# Reshaping a minibinder for a Chitinibacteraceae transcriptional repressor

The binder covers a mostly helical surface of a transcriptional repressor from Chitinibacteraceae, where tyrosines and prolines lie among charged side chains. The binder has 69 residues and meets this surface with two helices. All structures here are computed models, and all binding outcomes are predictions rather than measurements.

Target: MMSDHDVQSALTEVESICKQKSIQLTPIRKLAFSLLLTAPNGLKAYELLDKIKLQKSSATPPTAYRALDFLLEHGFAHKISKLNTFVACKHLCHHADTPSFLLICPCCQNVTEYDNESMNHSLIDALAASGFRLMEKEIEITATCPGCLTLGR

Starting binder: SRRRRRLLREARKMERYFPEFLADLIYRYLELAGRISPEEREEVLRKLLRKIEEFAAEYERVLAAVRRA

Each variant is made from the working design, the best binder so far. Changes always refer to the binder and are carried forward only where stated.

## E20I and R28K

Problem. In the first helix, E20 forms a salt bridge with target K79 and rests against target N84, while R28 lies on target Y46. Is the E20I, R28K variant predicted to bind worse than the starting design?

Solution. Yes, it is worse. K28 still meets target Y46, but I20 only grazes target Y65, K79 and N84. The lost salt bridge is a likely cause.

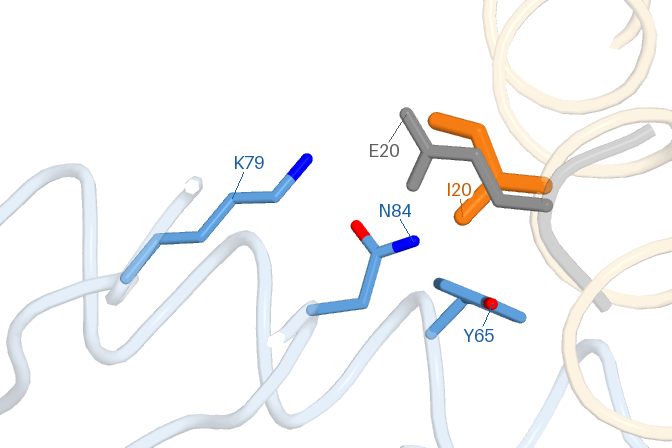
E20I beside target Y65, K79 and N84, with the old side chain gray, the new one orange and target residues blue. Dashes in these pictures mark polar contacts in a single prediction; the text counts only contacts that most of the models share.

## Y17H and R28L

Problem. In the first helix, Y17 lies against target Y65 and D69, hydrogen bonding to the latter, and R28 touches target Y46. Is predicted binding diminished by Y17H with R28L?

Solution. No, it is enhanced, and this becomes the working design. H17 keeps the hydrogen bond and the target Y65 contact, while L28 meets target Y46. Leucine may suit that ring better than a charged side chain, though either change could be responsible.

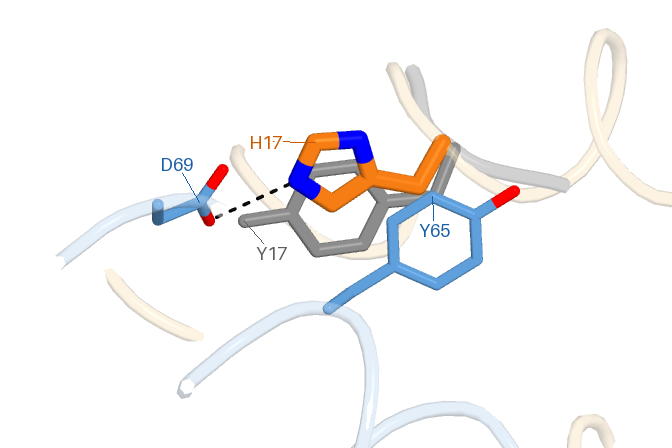
Y17H beside target Y65 and D69.

## E20I, D24E and E54Y

Problem. E20 pairs with target K79. D24, in the same helix, touches target K44 and Y46 and hydrogen bonds to target N84. In the second helix, E54 pairs with target K53 and touches target P61. Should E20I, D24E and E54Y weaken binding?

Solution. Yes, predicted binding is far worse. The binder cannot be placed reliably, perhaps because two salt bridges lose their acids.

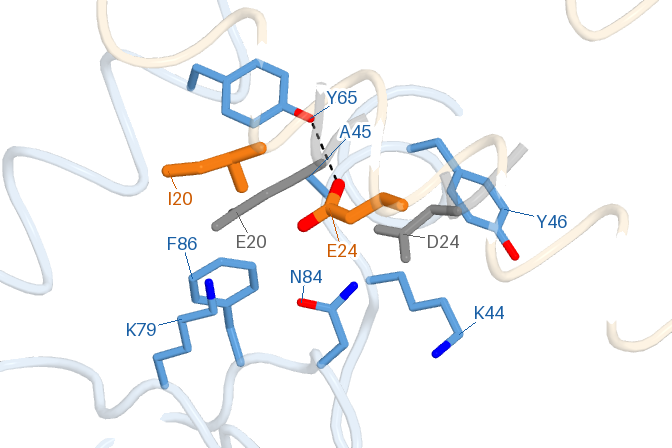
D24E and E20I near target K44, Y46, K79 and N84.

## D24N, E54M and E58H

Problem. D24 bonds to target N84, and E54 to target K53. In the second helix, E58 hydrogen bonds to target T60, touches target P62 and pairs with target R66. Is the D24N, E54M, E58H variant a worse binder in the model?

Solution. Yes, much worse. Its position on the target is uncertain. Removing three acids plausibly spoils the match with the target's basic residues.

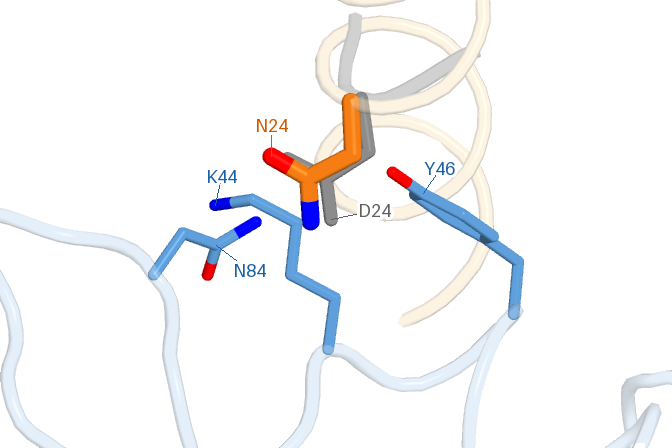
D24N, overlaid on the earlier pose, with target K44, Y46 and N84.

## K13R and F55A

Problem. K13, in the first helix, grazes target D69. F55, in the second, rests on target P61, P62 and Y65. Do K13R and F55A diminish predicted binding?

Solution. Yes, greatly. R13 reaches target Y65 and R66 and pairs with target D69, but A55 touches only target P61, and binder E58 loses its polar bonds. Losing the phenyl ring probably outweighs the added contacts.

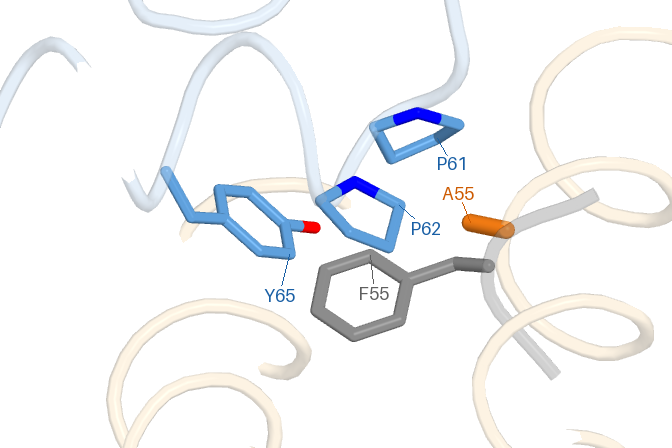
F55A beside target P61, P62 and Y65.

## K13Y, K51I and E54W

Problem. K13 skims target D69. In the second helix, K51 touches target Y46 and L49 and pairs with target D50, while E54 pairs with target K53. Should the K13Y, K51I, E54W variant bind worse?

Solution. Yes, it is expected to bind far worse. No dependable arrangement emerges, possibly because hydrophobic side chains cannot replace the neighboring salt bridges.

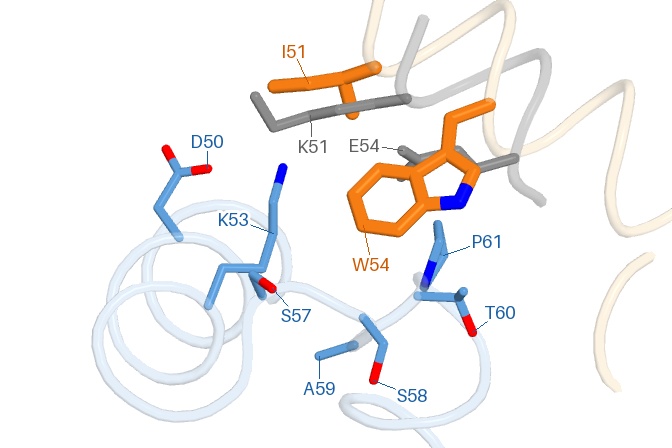
E54W and K51I near target D50, K53 and P61.

## D24Q, E54Y and E58T

Problem. D24, E54 and E58 make polar bonds to target N84, K53 and R66, respectively. Is the D24Q, E54Y, E58T variant predicted to be worse than the working design?

Solution. Yes, by a wide margin. Its contacts are unresolved, but this second replacement of the same acids again suggests that their charge matters.

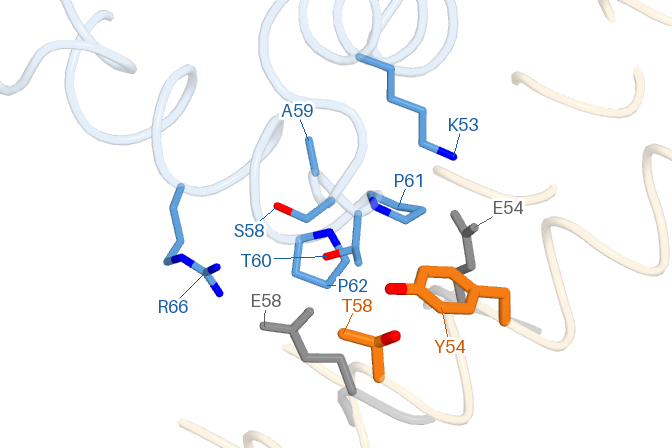
E54Y and E58T, overlaid on the earlier pose, near target K53, T60, P61 and R66.

## K47H and R61E

Problem. Binder K47 and R61, in the second helix, make no lasting contact with the target. Is modeled binding diminished by K47H and R61E?

Solution. Yes, sharply, and the binder has no trustworthy placement. The contacts do not explain this result.

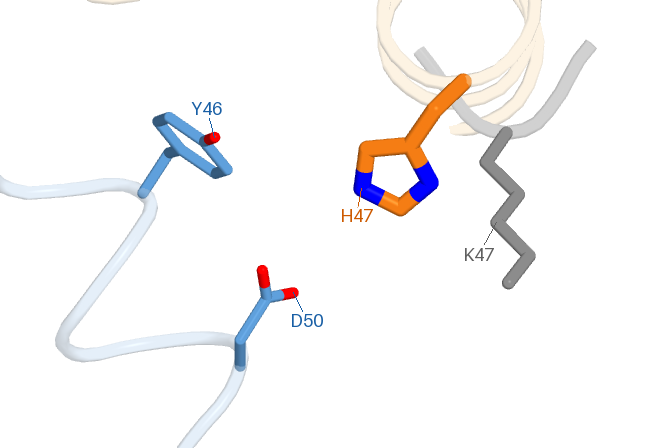
K47H with target Y46 and D50.

## F21S, K51Q and F55L

Problem. F21, in the first helix, sits against target Y46, P61 and Y65. F55 covers target P61, P62 and Y65, and K51 pairs with target D50. Should F21S, K51Q and F55L weaken binding?

Solution. Yes, the prediction is far worse. The model settles on no clear complex, plausibly because two central rings and a salt bridge go together.

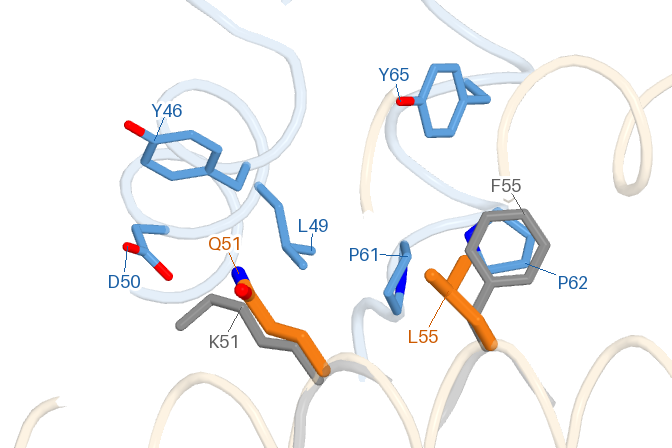
K51Q and F55L, overlaid on the earlier pose, near target D50, P61, P62 and Y65.

## R6A, K13M and V62T

Problem. R6, in the first helix, and V62, in the second, have no steady target partner, while K13 brushes target D69. Is the R6A, K13M, V62T variant predicted to bind worse?

Solution. No, it is better and becomes the working design. A6 and T62 remain without partners, and M13 only skims target P62, Y65, R66 and D69. However, binder R16 gains a salt bridge to target D69, H17 settles against that residue, and E10 against target R66. Removing positive charge near that arginine may help, though no change is tested alone.

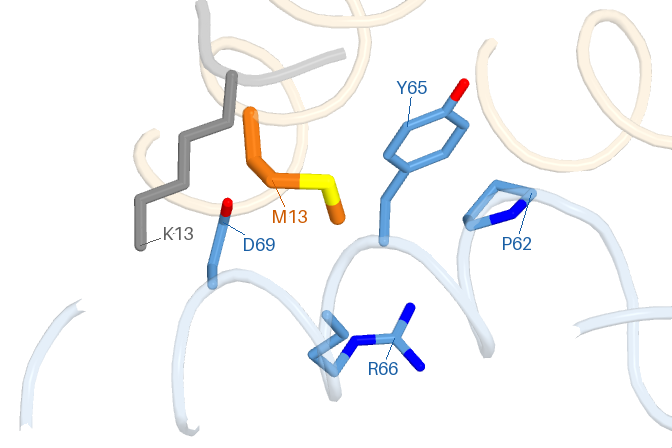
K13M beside target P62, Y65, R66 and D69.

## M13F and M14L

Problem. M13 touches the target lightly, and its neighbor M14 rests on target P62. Do M13F and M14L diminish predicted binding?

Solution. Yes, severely. F13 presses on target Y65, R66 and D69, and L14 retains target P62. Yet binder E10, H17 and F55 lose packing against target R66, D69 and P62, respectively. The less flexible replacements may unsettle their neighbors.

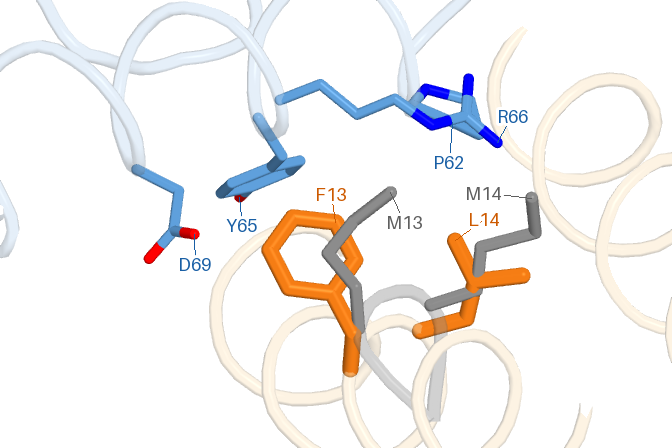
M13F and M14L beside target P62, Y65, R66 and D69.

## M13Y and F21M

Problem. M13 skims the helix bearing target R66, while F21 contacts target Y46, P61 and Y65. Should the M13Y, F21M variant bind worse?

Solution. Yes, it is predicted to be far worse, and its placement is uncertain. Methionine may substitute poorly for a flat ring at 21, or tyrosine may crowd position 13.

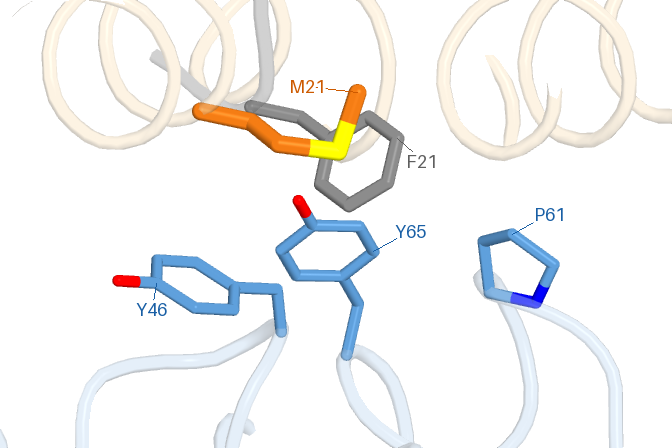
F21M beside target Y46, P61 and Y65.

## R16E, L25H and F55Y

Problem. In the first helix, R16 pairs with target D69 and L25 touches target Y46. F55 covers target P61, P62 and Y65. Is the R16E, L25H, F55Y variant a worse binder in the model?

Solution. Yes, much worse. H25 keeps target Y46, while Y55 touches target P61 and hydrogen bonds to target Y65 but leaves target P62. Both E16 and H17 lack bonds to target D69, so charge repulsion may add to poorer packing.

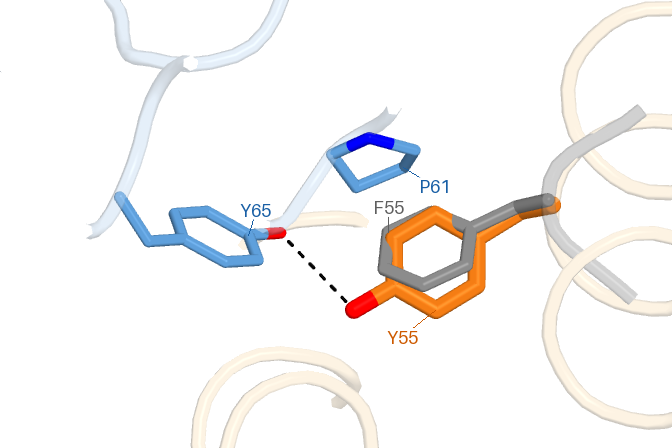
F55Y with target P61 and Y65, the old binder overlaid on the new pose.

## R16N, L25A and E58R

Problem. R16 pairs with target D69, L25 meets target Y46, and E58 pairs with target R66. Is computed binding diminished by R16N, L25A and E58R?

Solution. Yes, greatly, with no reliable structure to inspect. R58 would probably repel target R66, while the other changes remove a charge partner and hydrophobic surface.

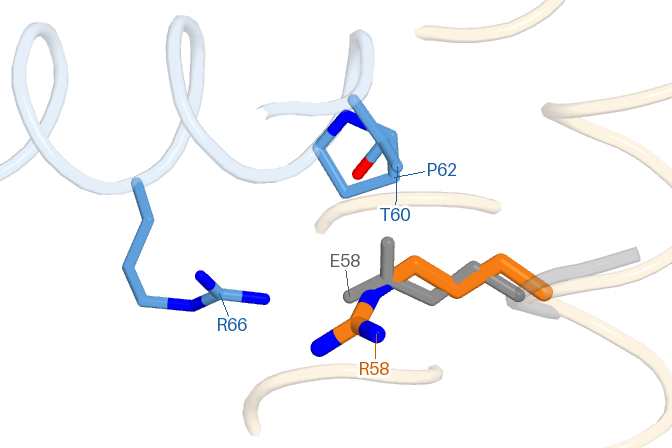
E58R, overlaid on the earlier pose, with target T60, P62 and R66.

## L28R, A33R and F55W

Problem. L28 touches target Y46, A33 in the same helix has no steady partner, and F55 covers target P61, P62 and Y65. Should L28R, A33R and F55W weaken binding?

Solution. Yes, expected binding is far worse. R28 and W55 keep those partners and R33 finds none, but binder F21 and L25 lose target Y46. The larger ring or the restored arginine may disturb the fit there.

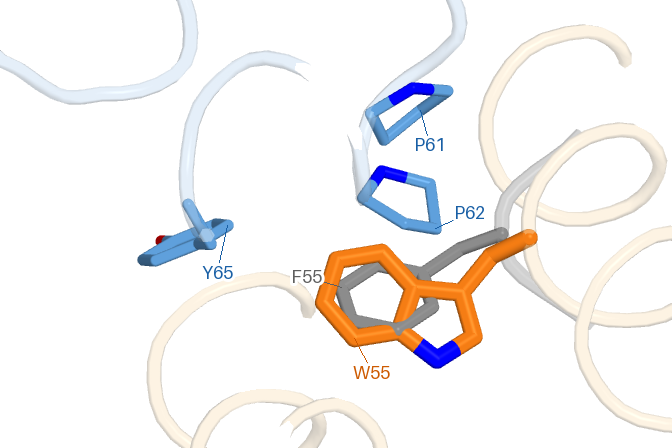
F55W beside target P61, P62 and Y65.

## F21A, F55Y and E58N

Problem. F21 and F55 share target P61 and Y65, and E58 bonds to target T60 and R66. Is the F21A, F55Y, E58N variant predicted to bind worse?

Solution. Yes, far worse. A21 merely brushes target Y65, Y55 trades target P62 for L49, and N58 retains only target P62. Binder M13 packs more closely, but apparently cannot offset the lost ring and polar bonds.

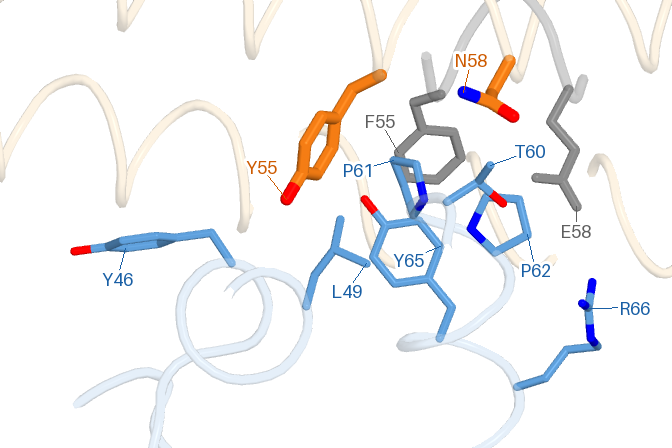
F55Y and E58N near target L49, T60, P61, P62, Y65 and R66.

## E10S, F21V and F55Y

Problem. E10, in the first helix, pairs with target R66, while F21 and F55 together cover target Y46, P61, P62 and Y65. Do E10S, F21V and F55Y diminish modeled binding?

Solution. Yes, steeply. S10 hardly reaches target R66, V21 keeps only target Y65, and Y55 again trades target P62 for L49. Binder E58 also loses its polar bonds. Thinner packing and lost salt bridges probably both contribute.

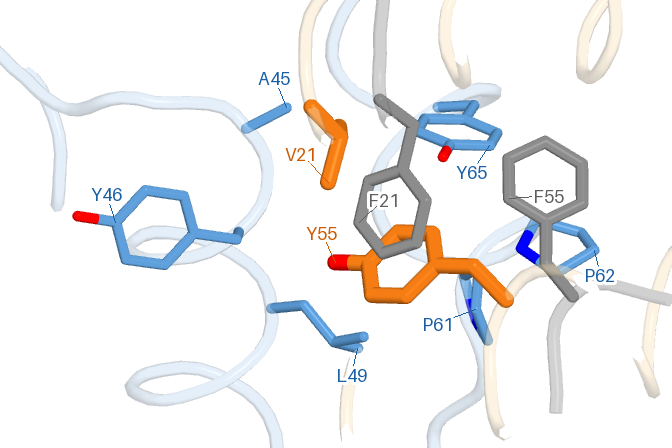
F55Y and F21V near target Y46, L49, P61, P62 and Y65.

## What the target wants

The best design carries R6A, K13M, Y17H, R28L and V62T. It is predicted to bind far better than the start, with a confidently modeled interface.

Final binder: SRRRRALLREARMMERHFPEFLADLIYLYLELAGRISPEEREEVLRKLLRKIEEFAAEYERTLAAVRRA

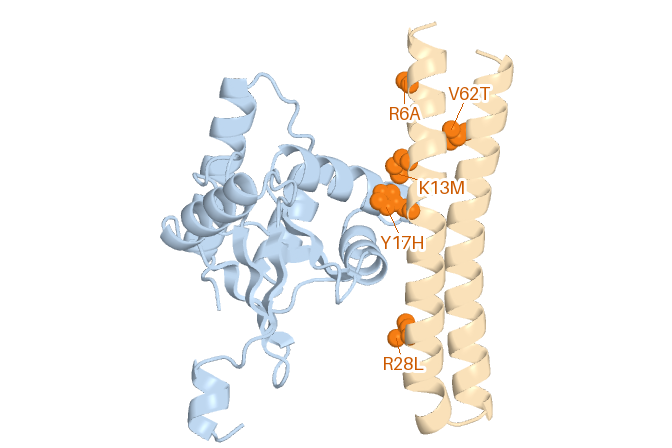
The final complex, with the target pale blue, the binder pale orange and side chains that differ from the start as orange spheres.

The predictions favor phenylalanines at binder positions 21 and 55, covering target Y46, P61, P62 and Y65. Methionine at 14 and leucines at 25 and 28 extend this hydrophobic center.

Around it, they favor complementary charges: binder E10 and E58 for target R66, E20 for target K79, E54 for target K53, K51 for target D50, and R16 for target D69. Binder H17 and D24 add hydrogen bonds to target D69 and N84.

Because the changes come in groups, individual preferences remain inferences. Still, the predictions argue against replacing either central phenylalanine, removing or reversing the paired charges, or putting an aromatic ring in place of the flexible methionine at 13, even when new contacts appear.